An antibody Fv against a Spirochaeta africana response regulator

A tyrosine on one of the target's strands lay against three heavy-chain side chains of the starting antibody, with an aspartate and a glutamate nearby. The target was a response regulator from Spirochaeta africana, containing a CheY-like receiver domain and an AraC-type DNA-binding domain. Nothing here was measured; every structure and outcome is a prediction.

The target sequence was: MVTAMDKKQYSIMIVEDEPVTAMGLQTRLRILGHSVIGIAATGEEAFQLVRSEKPDLVLLDVSLAGRASGIDVAKRLSIQLPDTRFAFLTAADAADLHREIHDLDPVAVIRKPLIDDLYIEMEDGVLQL

The starting Fv was: VH: EVQLVESGGGLVQPGGSLRLSCAASGFTISDNFMSWVRQAPGKGLEWVSVILPSGSTYYADSVKGRFTISRHNSKNTLYLQMNSLRAEDTAVYYCARRHSGKFVWGQGTTVTVSS VL: DIVMTQSPSFLSASVGDRVTITCRASQGVYNYLAWYQQKPGKAPKLLIYAAKKLQSGVPSRFSGSGSGTEFTLTISSLQPEDFATYYCQQYSSSSSYTFGQGTKLEIK

Computed backbone of the complex, before any changes:
């Protein structure tokens, strides 16, 4: 008998300042069985959240209070969170985004709006959005 | 060890039907992105269909309405039901698994659509 | 669907040559790009995934570069066993995977 033993549950932080998007992501991820440690609308909130719990994955909107600010938040978080993976949400064609995030080696770059059947491939499993 | 073994290919007349099978071992088929890819004689690779872990299915335009991808989870087997077959469907059909951005392929099964 | 265009479609080269094959996507695919080698009568063999990552067991003379819409497969010094057809493939979505038309590499 073959079982579904490969399903993995992740702890996730959402960094997104648009509240409908952030709440929708949190609700969907929790329904799928994942732990959402919190929603941060700012870099400061994100840094506070990771003081008490280190997530497996950060879902981060690139345009958080300006594009440079979102990427800077991700770079600073990565120093504190060496085992945490990053996935970026972007509103537009981000052809030049690759240069800015290269050293972060993100597991995904996802274009908004978020549609059904989106998946992030982690090293040890898949995460449906 | 991950293995994919296709079967069910053969000779069929235009307008006919055929069902391909792909027996999987070493992983759970329903936790993976499973695809059919085909290659006509002397031609390149063409993606045909995918079934997602959710059970959602997607098809290339060239086969929509004629082909159906499905799986039987307790048998760990992927299927491709091909109806209303045409000469241009003649190809080697490969079963493929996507895992961690990498694709693993079976050896293929040959379908020939000819009068 | 994302259209993948390889160039050249045909390439003639000698053992020892450096060979470059390019792949262009009709829209951005970030790094979701794979390269395959296929010999007659065989299933495709994965060479490169995630645009630049070498699959286990693949010789280091193979390398990938690029991101977004433009990608390159390079063979630094051709060996006799490298004469084959090469394909790029995008897998940027969960629901559609498309291939370039292929590049046939033959001995000069």
């Amino acid at each position: 008998m073959v079982t579904a033993m490969d399903k993995k549950q992740y702890s996730i932080m959402i960094v997104e300042d648009e509240p409908v998007t952030a709440m929708g992501l949190q609700t969907r991820l929790r329904i799928l069985g994942h732990s959402v440690i919190g929603i941060a609308a700012t870099g400061e909130e994100a840094f506070q959240l990771v003081r008490s719990e280190k997530p497996d994955l950060v879902l981060l909107d690139v345009s958080l209070a300006g594009r440079a600010s979102g990427i800077d938040v991700a770079k600073r978080l990565s120093i504190q969170l060496p085992d945490t993976r990053f996935a970026f949400l972007t509103a537009a064609d981000a052809a030049d985004l690759h240069r800015e995030i290269h050293d972060l080696d993100p597991v995904a770059v996802i274009r908004k709006p978020l549609i059904d059947d989106l998946y992030i491939e982690m090293e040890d499993g898949v995460l449906q959005l | 060890e991950v293995q994919l073994v296709e079967s069910g290919g053969g000779l069929v007349q235009p307008g006919g039907s055929l069902r391909l099978s792909c027996a999987a071992s070493g992983f759970t088929i329903s936790d993976n992105f499973m695809s059919w890819v085909r290659q006509a004689p002397g031609k390149g690779l063409e993606w045909v269909s995918v079934i997602l872990p959710s059970g959602s299915t997607y098809y290339a335009d060239s086969v929509k309405g004629r082909f159906t991808i499905s799986r039987h989870n307790s048998k760990n087997t992927l299927y491709l039901q091909m109806n209303s077959l045409r000469a241009e469907d003649t190809a080697v059909y490969y079963c493929a698994r996507r895992h961690s951005g990498k694709f693993v392929w079976g050896q293929g099964t040959t379908v020939t659509v000819s009068s | 669907d994302i259209v993948m265009t390889q160039s050249p479609s045909f390439l003639s080269a000698s053992v020892g040559d450096r060979v470059t094959i390019t792949c262009r996507a009709s829209q951005g695919v970030y790094n979701y790009l794979a390269w395959y080698q296929q010999k007659p009568g065989k299933a495709p063999k994965l060479l490169i995934y995630a645009a630049k990552k070498l699959q286990s067991g693949v010789p280091s003379r193979f390398s990938g570069s690029g991101s977004g819409t433009e990608f390159t497969l390079t063979i630094s010094s051709l060996q006799p066993e490298d004469f084959a057809t090469y394909y790029c493939q995008q897998y940027s979505s969960s629901s559609s995977y498309t291939f370039g038309q292929g590049t046939k590499l033959e001995i000069k």

We number each chain sequentially, writing H: and L: for the antibody's heavy and light chains and leaving target residues unprefixed. Each mutant was built on the incumbent, the best design so far.

We began with H:D31E and L:Y30N. The aspartate grazed K7, while the tyrosine, in CDR-L1, rested on H98, P106 and V109. The mutant was predicted to bind far less strongly than the incumbent. It could not be placed reliably, perhaps because asparagine covers much less surface than an aromatic ring.

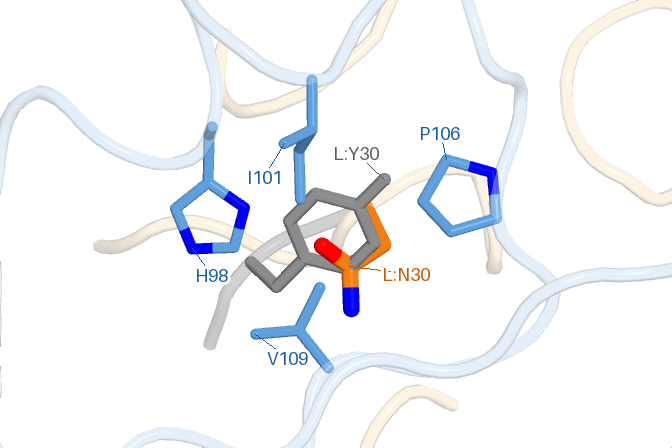
L:Y30N beside H98, I101, P106 and V109, with the old side chain gray, the new one orange and target residues blue. The close-ups each come from a single predicted structure, whose polar contacts are dashed; the text counts only contacts that most of the models share.

Next came H:S54W and H:Y58H in CDR-H2. Both original residues hydrogen-bonded to D117, and the serine's backbone also bonded to Y119. Much weaker binding was computed. No dependable arrangement emerged; tryptophan may have crowded this polar spot.

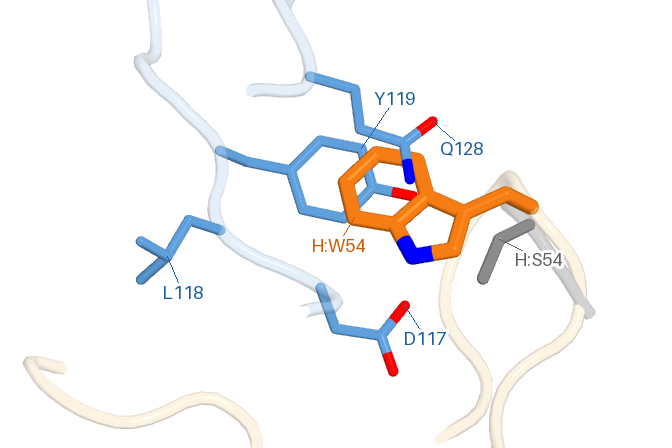
H:S54W overlaid on the earlier pose, near D117, L118, Y119 and Q128.

H:P53Q and L:A51R replaced a proline lying against Y119 and an alanine without lasting contacts. With these replacements, the incumbent was expected to remain much the better binder. The mutant's position was uncertain. Proline may both shape CDR-H2 and offer Y119 a nonpolar face.

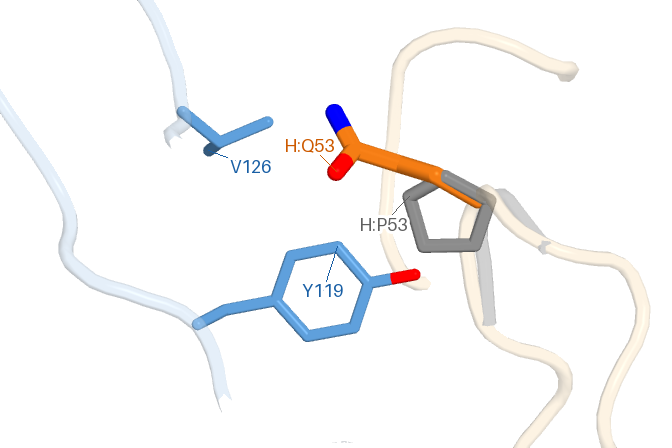
H:P53Q overlaid on the earlier pose, near Y119 and V126.

H:F33Y added a hydroxyl to the CDR-H1 ring touching Y119, while L:Y32K removed a tyrosine bonded to V107's backbone. This mutant bound far less strongly in the model. No convincing complex formed, and either replacement could have been responsible.

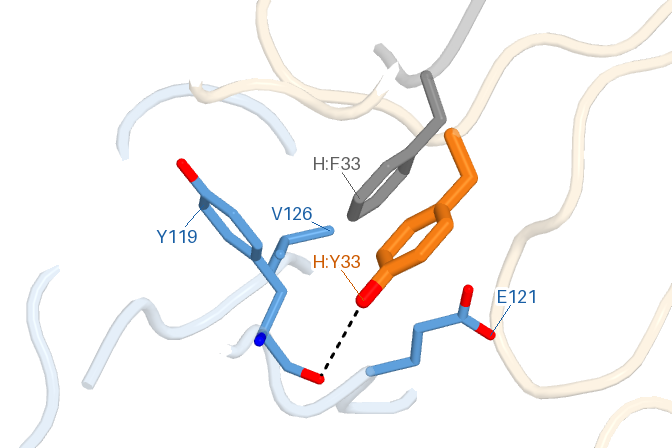
H:F33Y near Y119, E121 and V126.

H:P53Y revisited the proline against Y119, together with L:K53N, whose lysine brushed D105. The computed result was much weaker binding. Placement was again unreliable, consistent with a need for proline, although neither proline replacement came alone.

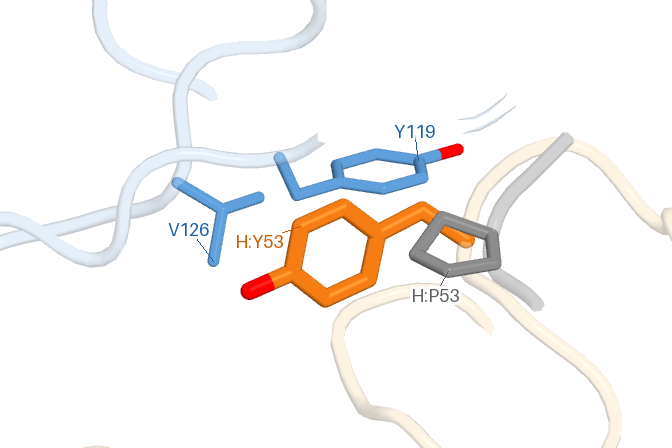
H:P53Y overlaid on the earlier pose, near Y119 and V126.

H:G101S and L:G28Y replaced two glycines. The first, in CDR-H3, bonded through its backbone to E121; the second had no regular partner. The incumbent was predicted to be outperformed, and both replacements were kept. L:Y28 lay against H98 and L:Y30 gained a hydrogen bond to P106's backbone, while H:S101 only skimmed E121. Covering the helix at H98 plausibly helped, though the replacements were not separated.

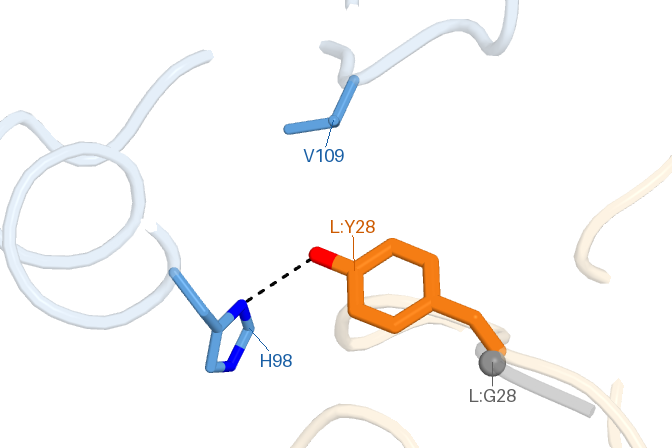
L:G28Y near H98 and V109.

H:S100T changed a serine whose backbone bonded to E121, and L:Y28V shrank the ring on H98. This mutant was predicted to bind more strongly and became the incumbent. Threonine kept the bond and added packing against E123 and G125, while valine still reached H98. L:Y30 left P106 for I101, L:Y32 bonded to V109's backbone, and L:S94 lost its bond to D117's backbone. Threonine's extra methyl may have improved the fit, but the light chain's contacts shifted too.

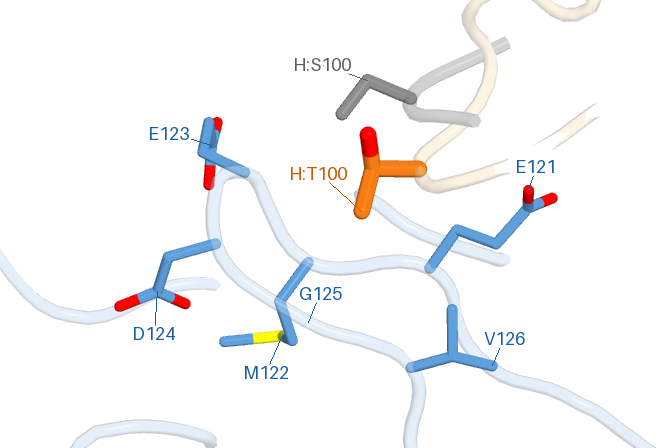
H:S100T beside E121, M122, E123, D124, G125 and V126.

L:N31R and L:S94I replaced an asparagine bonded to P106's backbone and a CDR-L3 serine now grazing D117 and Y119. Binding was computed to be much weaker. Isoleucine packed against D117, but arginine gave up the backbone bond and approached R85, and L:K53 lost a salt bridge to D105. L:Y32 also slipped back to V107. Repulsion between the arginines probably contributed.

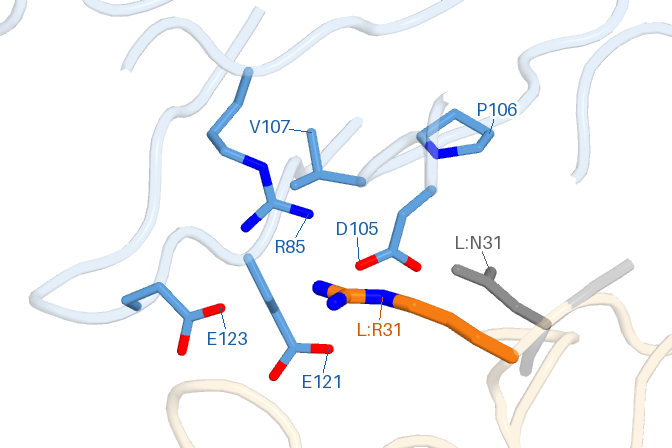
L:N31R near R85, D105, P106, V107, E121 and E123.

H:R98K and H:S101K both concerned E121: the arginine packed against it and formed a salt bridge, and the serine's backbone by now bonded to it. The incumbent was expected to stay the better binder. H:K98 kept the bridge without the packing, while H:K101 exchanged E121 for the backbones of P106 and V107. A close fit around E121 seemed to matter beyond charge alone.

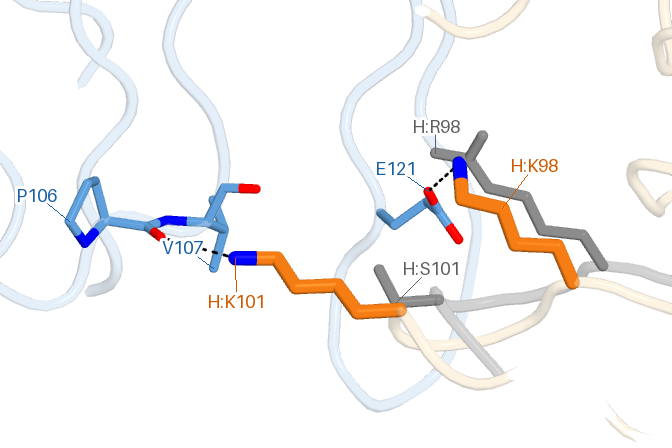
H:S101K and H:R98K near P106, V107 and E121.

H:T100Y and H:S101N enlarged two residues backbone-bonded to E121, the threonine also touching E123 and G125. Predicted binding was far weaker than the incumbent's. The mutant found no trustworthy position, possibly because this stretch of CDR-H3 sat too close for bulkier side chains.

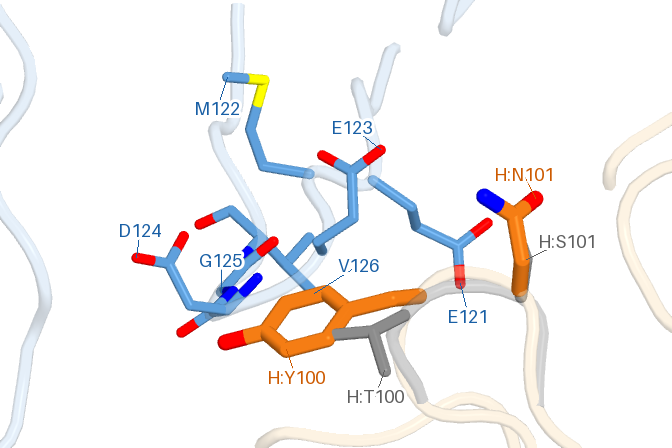
H:T100Y and H:S101N overlaid on the earlier pose, beside E121 through V126.

H:Y58R replaced a tyrosine now only brushing D117, and H:S101Y replaced the serine bonded to E121. The calculation gave weaker binding. Arginine formed a salt bridge with D117, L:S94 regained its bond there, and H:Y101 packed on V107 and bonded to its backbone. However, that residue's E121 bond disappeared, as did L:V28's contact with H98. These losses apparently outweighed the gains.

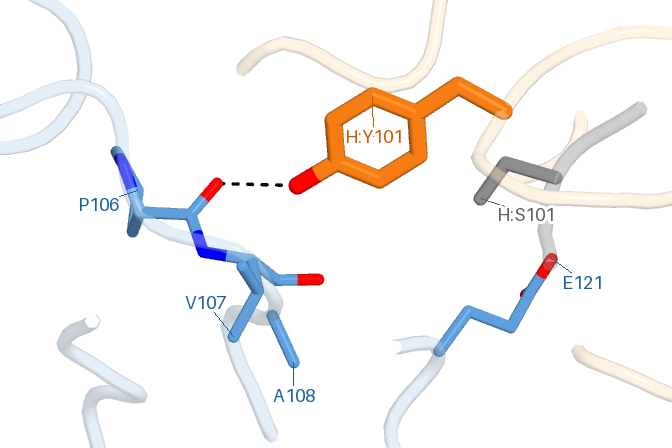
H:S101Y near P106, V107, A108 and E121.

H:S56Q lengthened a serine bonded to D117, while L:Y32G removed the tyrosine bonded to V109's backbone. The incumbent was predicted to remain far ahead. The modelled complex was unreliable, perhaps because hydrogen bonds were disturbed on both chains at once.

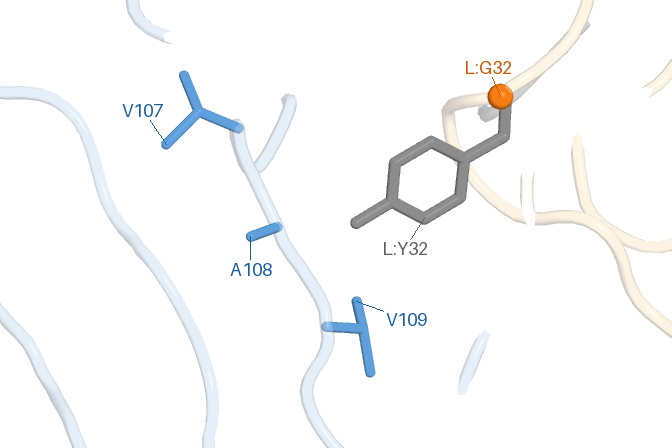
L:Y32G overlaid on the earlier pose, near V107, A108 and V109.

H:F33Y returned, again at the ring against Y119, now with L:Y30F. That tyrosine bonded to D93 and nestled among L97, H98, I101 and V109. The mutant was expected to bind far less strongly. It could not be positioned with confidence. Phenylalanine cannot hydrogen-bond to D93, but H:F33Y had already appeared in a poor mutant, so either hydroxyl might matter.

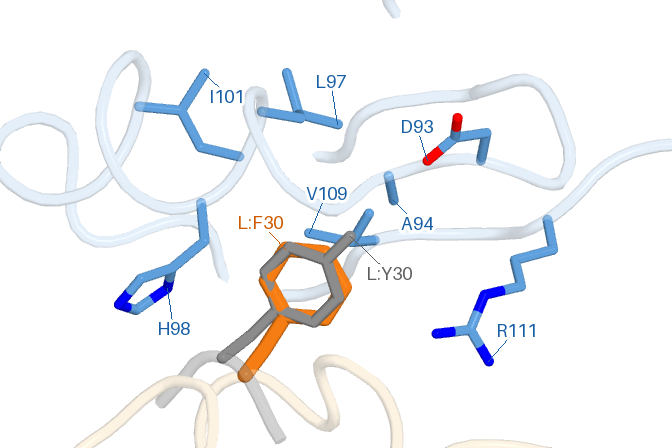
L:Y30F near D93, A94, L97, H98, I101, V109 and R111.

H:L52F enlarged a leucine against D117 and Y119, and H:R98F removed the arginine paired with E121. Much weaker binding was computed. No credible arrangement resulted; phenylalanine cannot supply the salt bridge, and may also have crowded Y119.

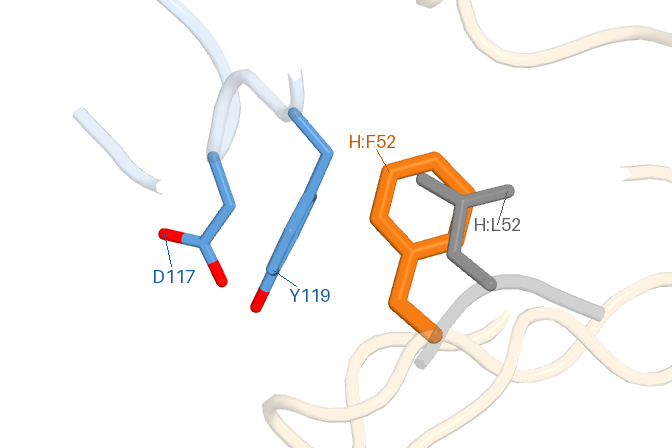
H:L52F near D117 and Y119.

L:V28F and L:Y30N replaced the valine on H98 and the tyrosine spanning D93, L97, H98, I101 and V109. The model left the incumbent much the better binder. Phenylalanine reached A94, A95, H98 and V109, but asparagine retained only V109, and L:Y32 lost its bond to that residue's backbone. The new ring apparently could not compensate for the missing tyrosine.

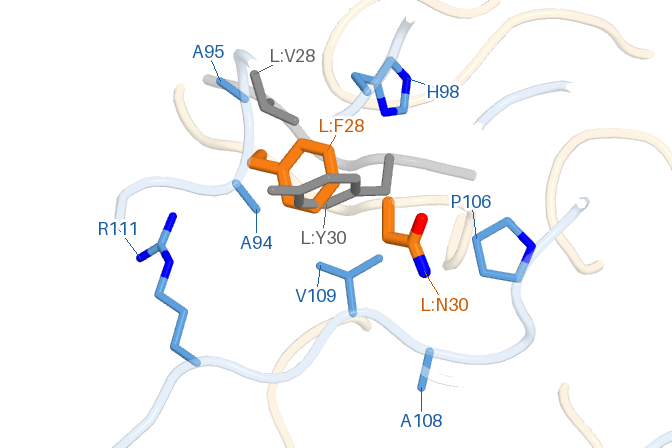
L:Y30N and L:V28F near A94, A95, H98, P106, A108, V109 and R111.

H:S56G and H:Y58Q replaced a serine bonded to D117 and a tyrosine grazing it. The mutant was predicted to bind far less strongly. Neither new residue kept a lasting contact, suggesting that the serine's hydroxyl mattered, though the tyrosine may have contributed too.

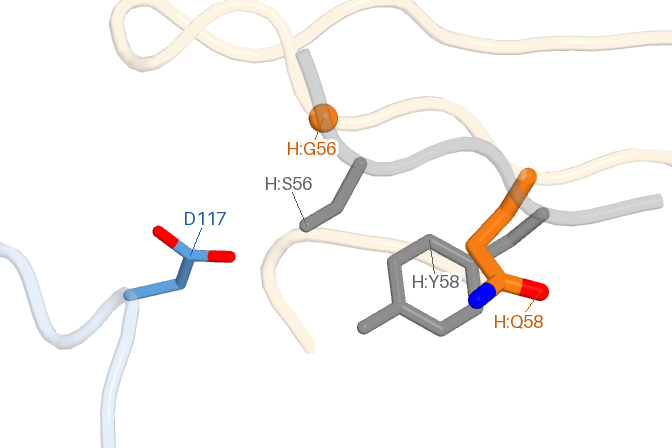
H:S56G and H:Y58Q near D117.

The best design overall therefore carried H:S100T, H:G101S and L:G28V. It was predicted to bind far better than the starting Fv, with moderate confidence in its interface.

Its sequence was: VH: EVQLVESGGGLVQPGGSLRLSCAASGFTISDNFMSWVRQAPGKGLEWVSVILPSGSTYYADSVKGRFTISRHNSKNTLYLQMNSLRAEDTAVYYCARRHTSKFVWGQGTTVTVSS VL: DIVMTQSPSFLSASVGDRVTITCRASQVVYNYLAWYQQKPGKAPKLLIYAAKKLQSGVPSRFSGSGSGTEFTLTISSLQPEDFATYYCQQYSSSSSYTFGQGTKLEIK

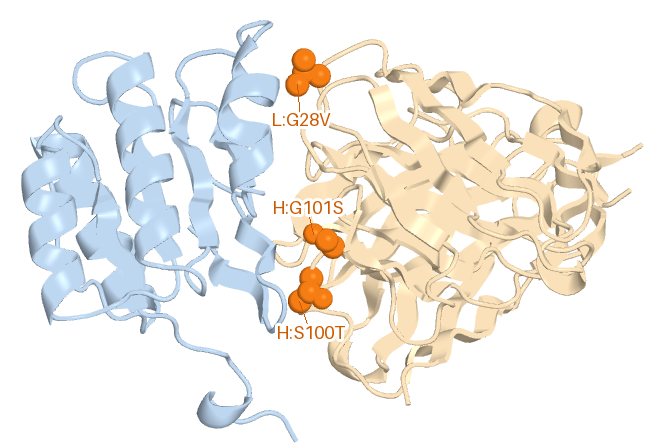
The final complex, with the target pale blue, the binder pale orange and side chains differing from the start as orange spheres.

What did this target want? Since replacements came in pairs, individual preferences remain inferences. Around Y119, the predictions favored nonpolar packing from H:F33, H:L52 and H:P53, with the small hydroxyl side chains of H:S54 and H:S56 serving D117. At E121, they favored arginine at H:98, followed by compact residues, H:T100 and H:S101, bonding through their backbones.

On the light chain, they favored valine at L:28 against H98, and tyrosine at L:30, with its ring on the patch around L97, I101 and V109 and its hydroxyl at D93. L:N31 and L:Y32 supplied hydrogen bonds to the target's backbone. The predictions argued against extra bulk beside Y119 or E121, arginine at L:31 facing R85, and giving up these established contacts for new ones nearby.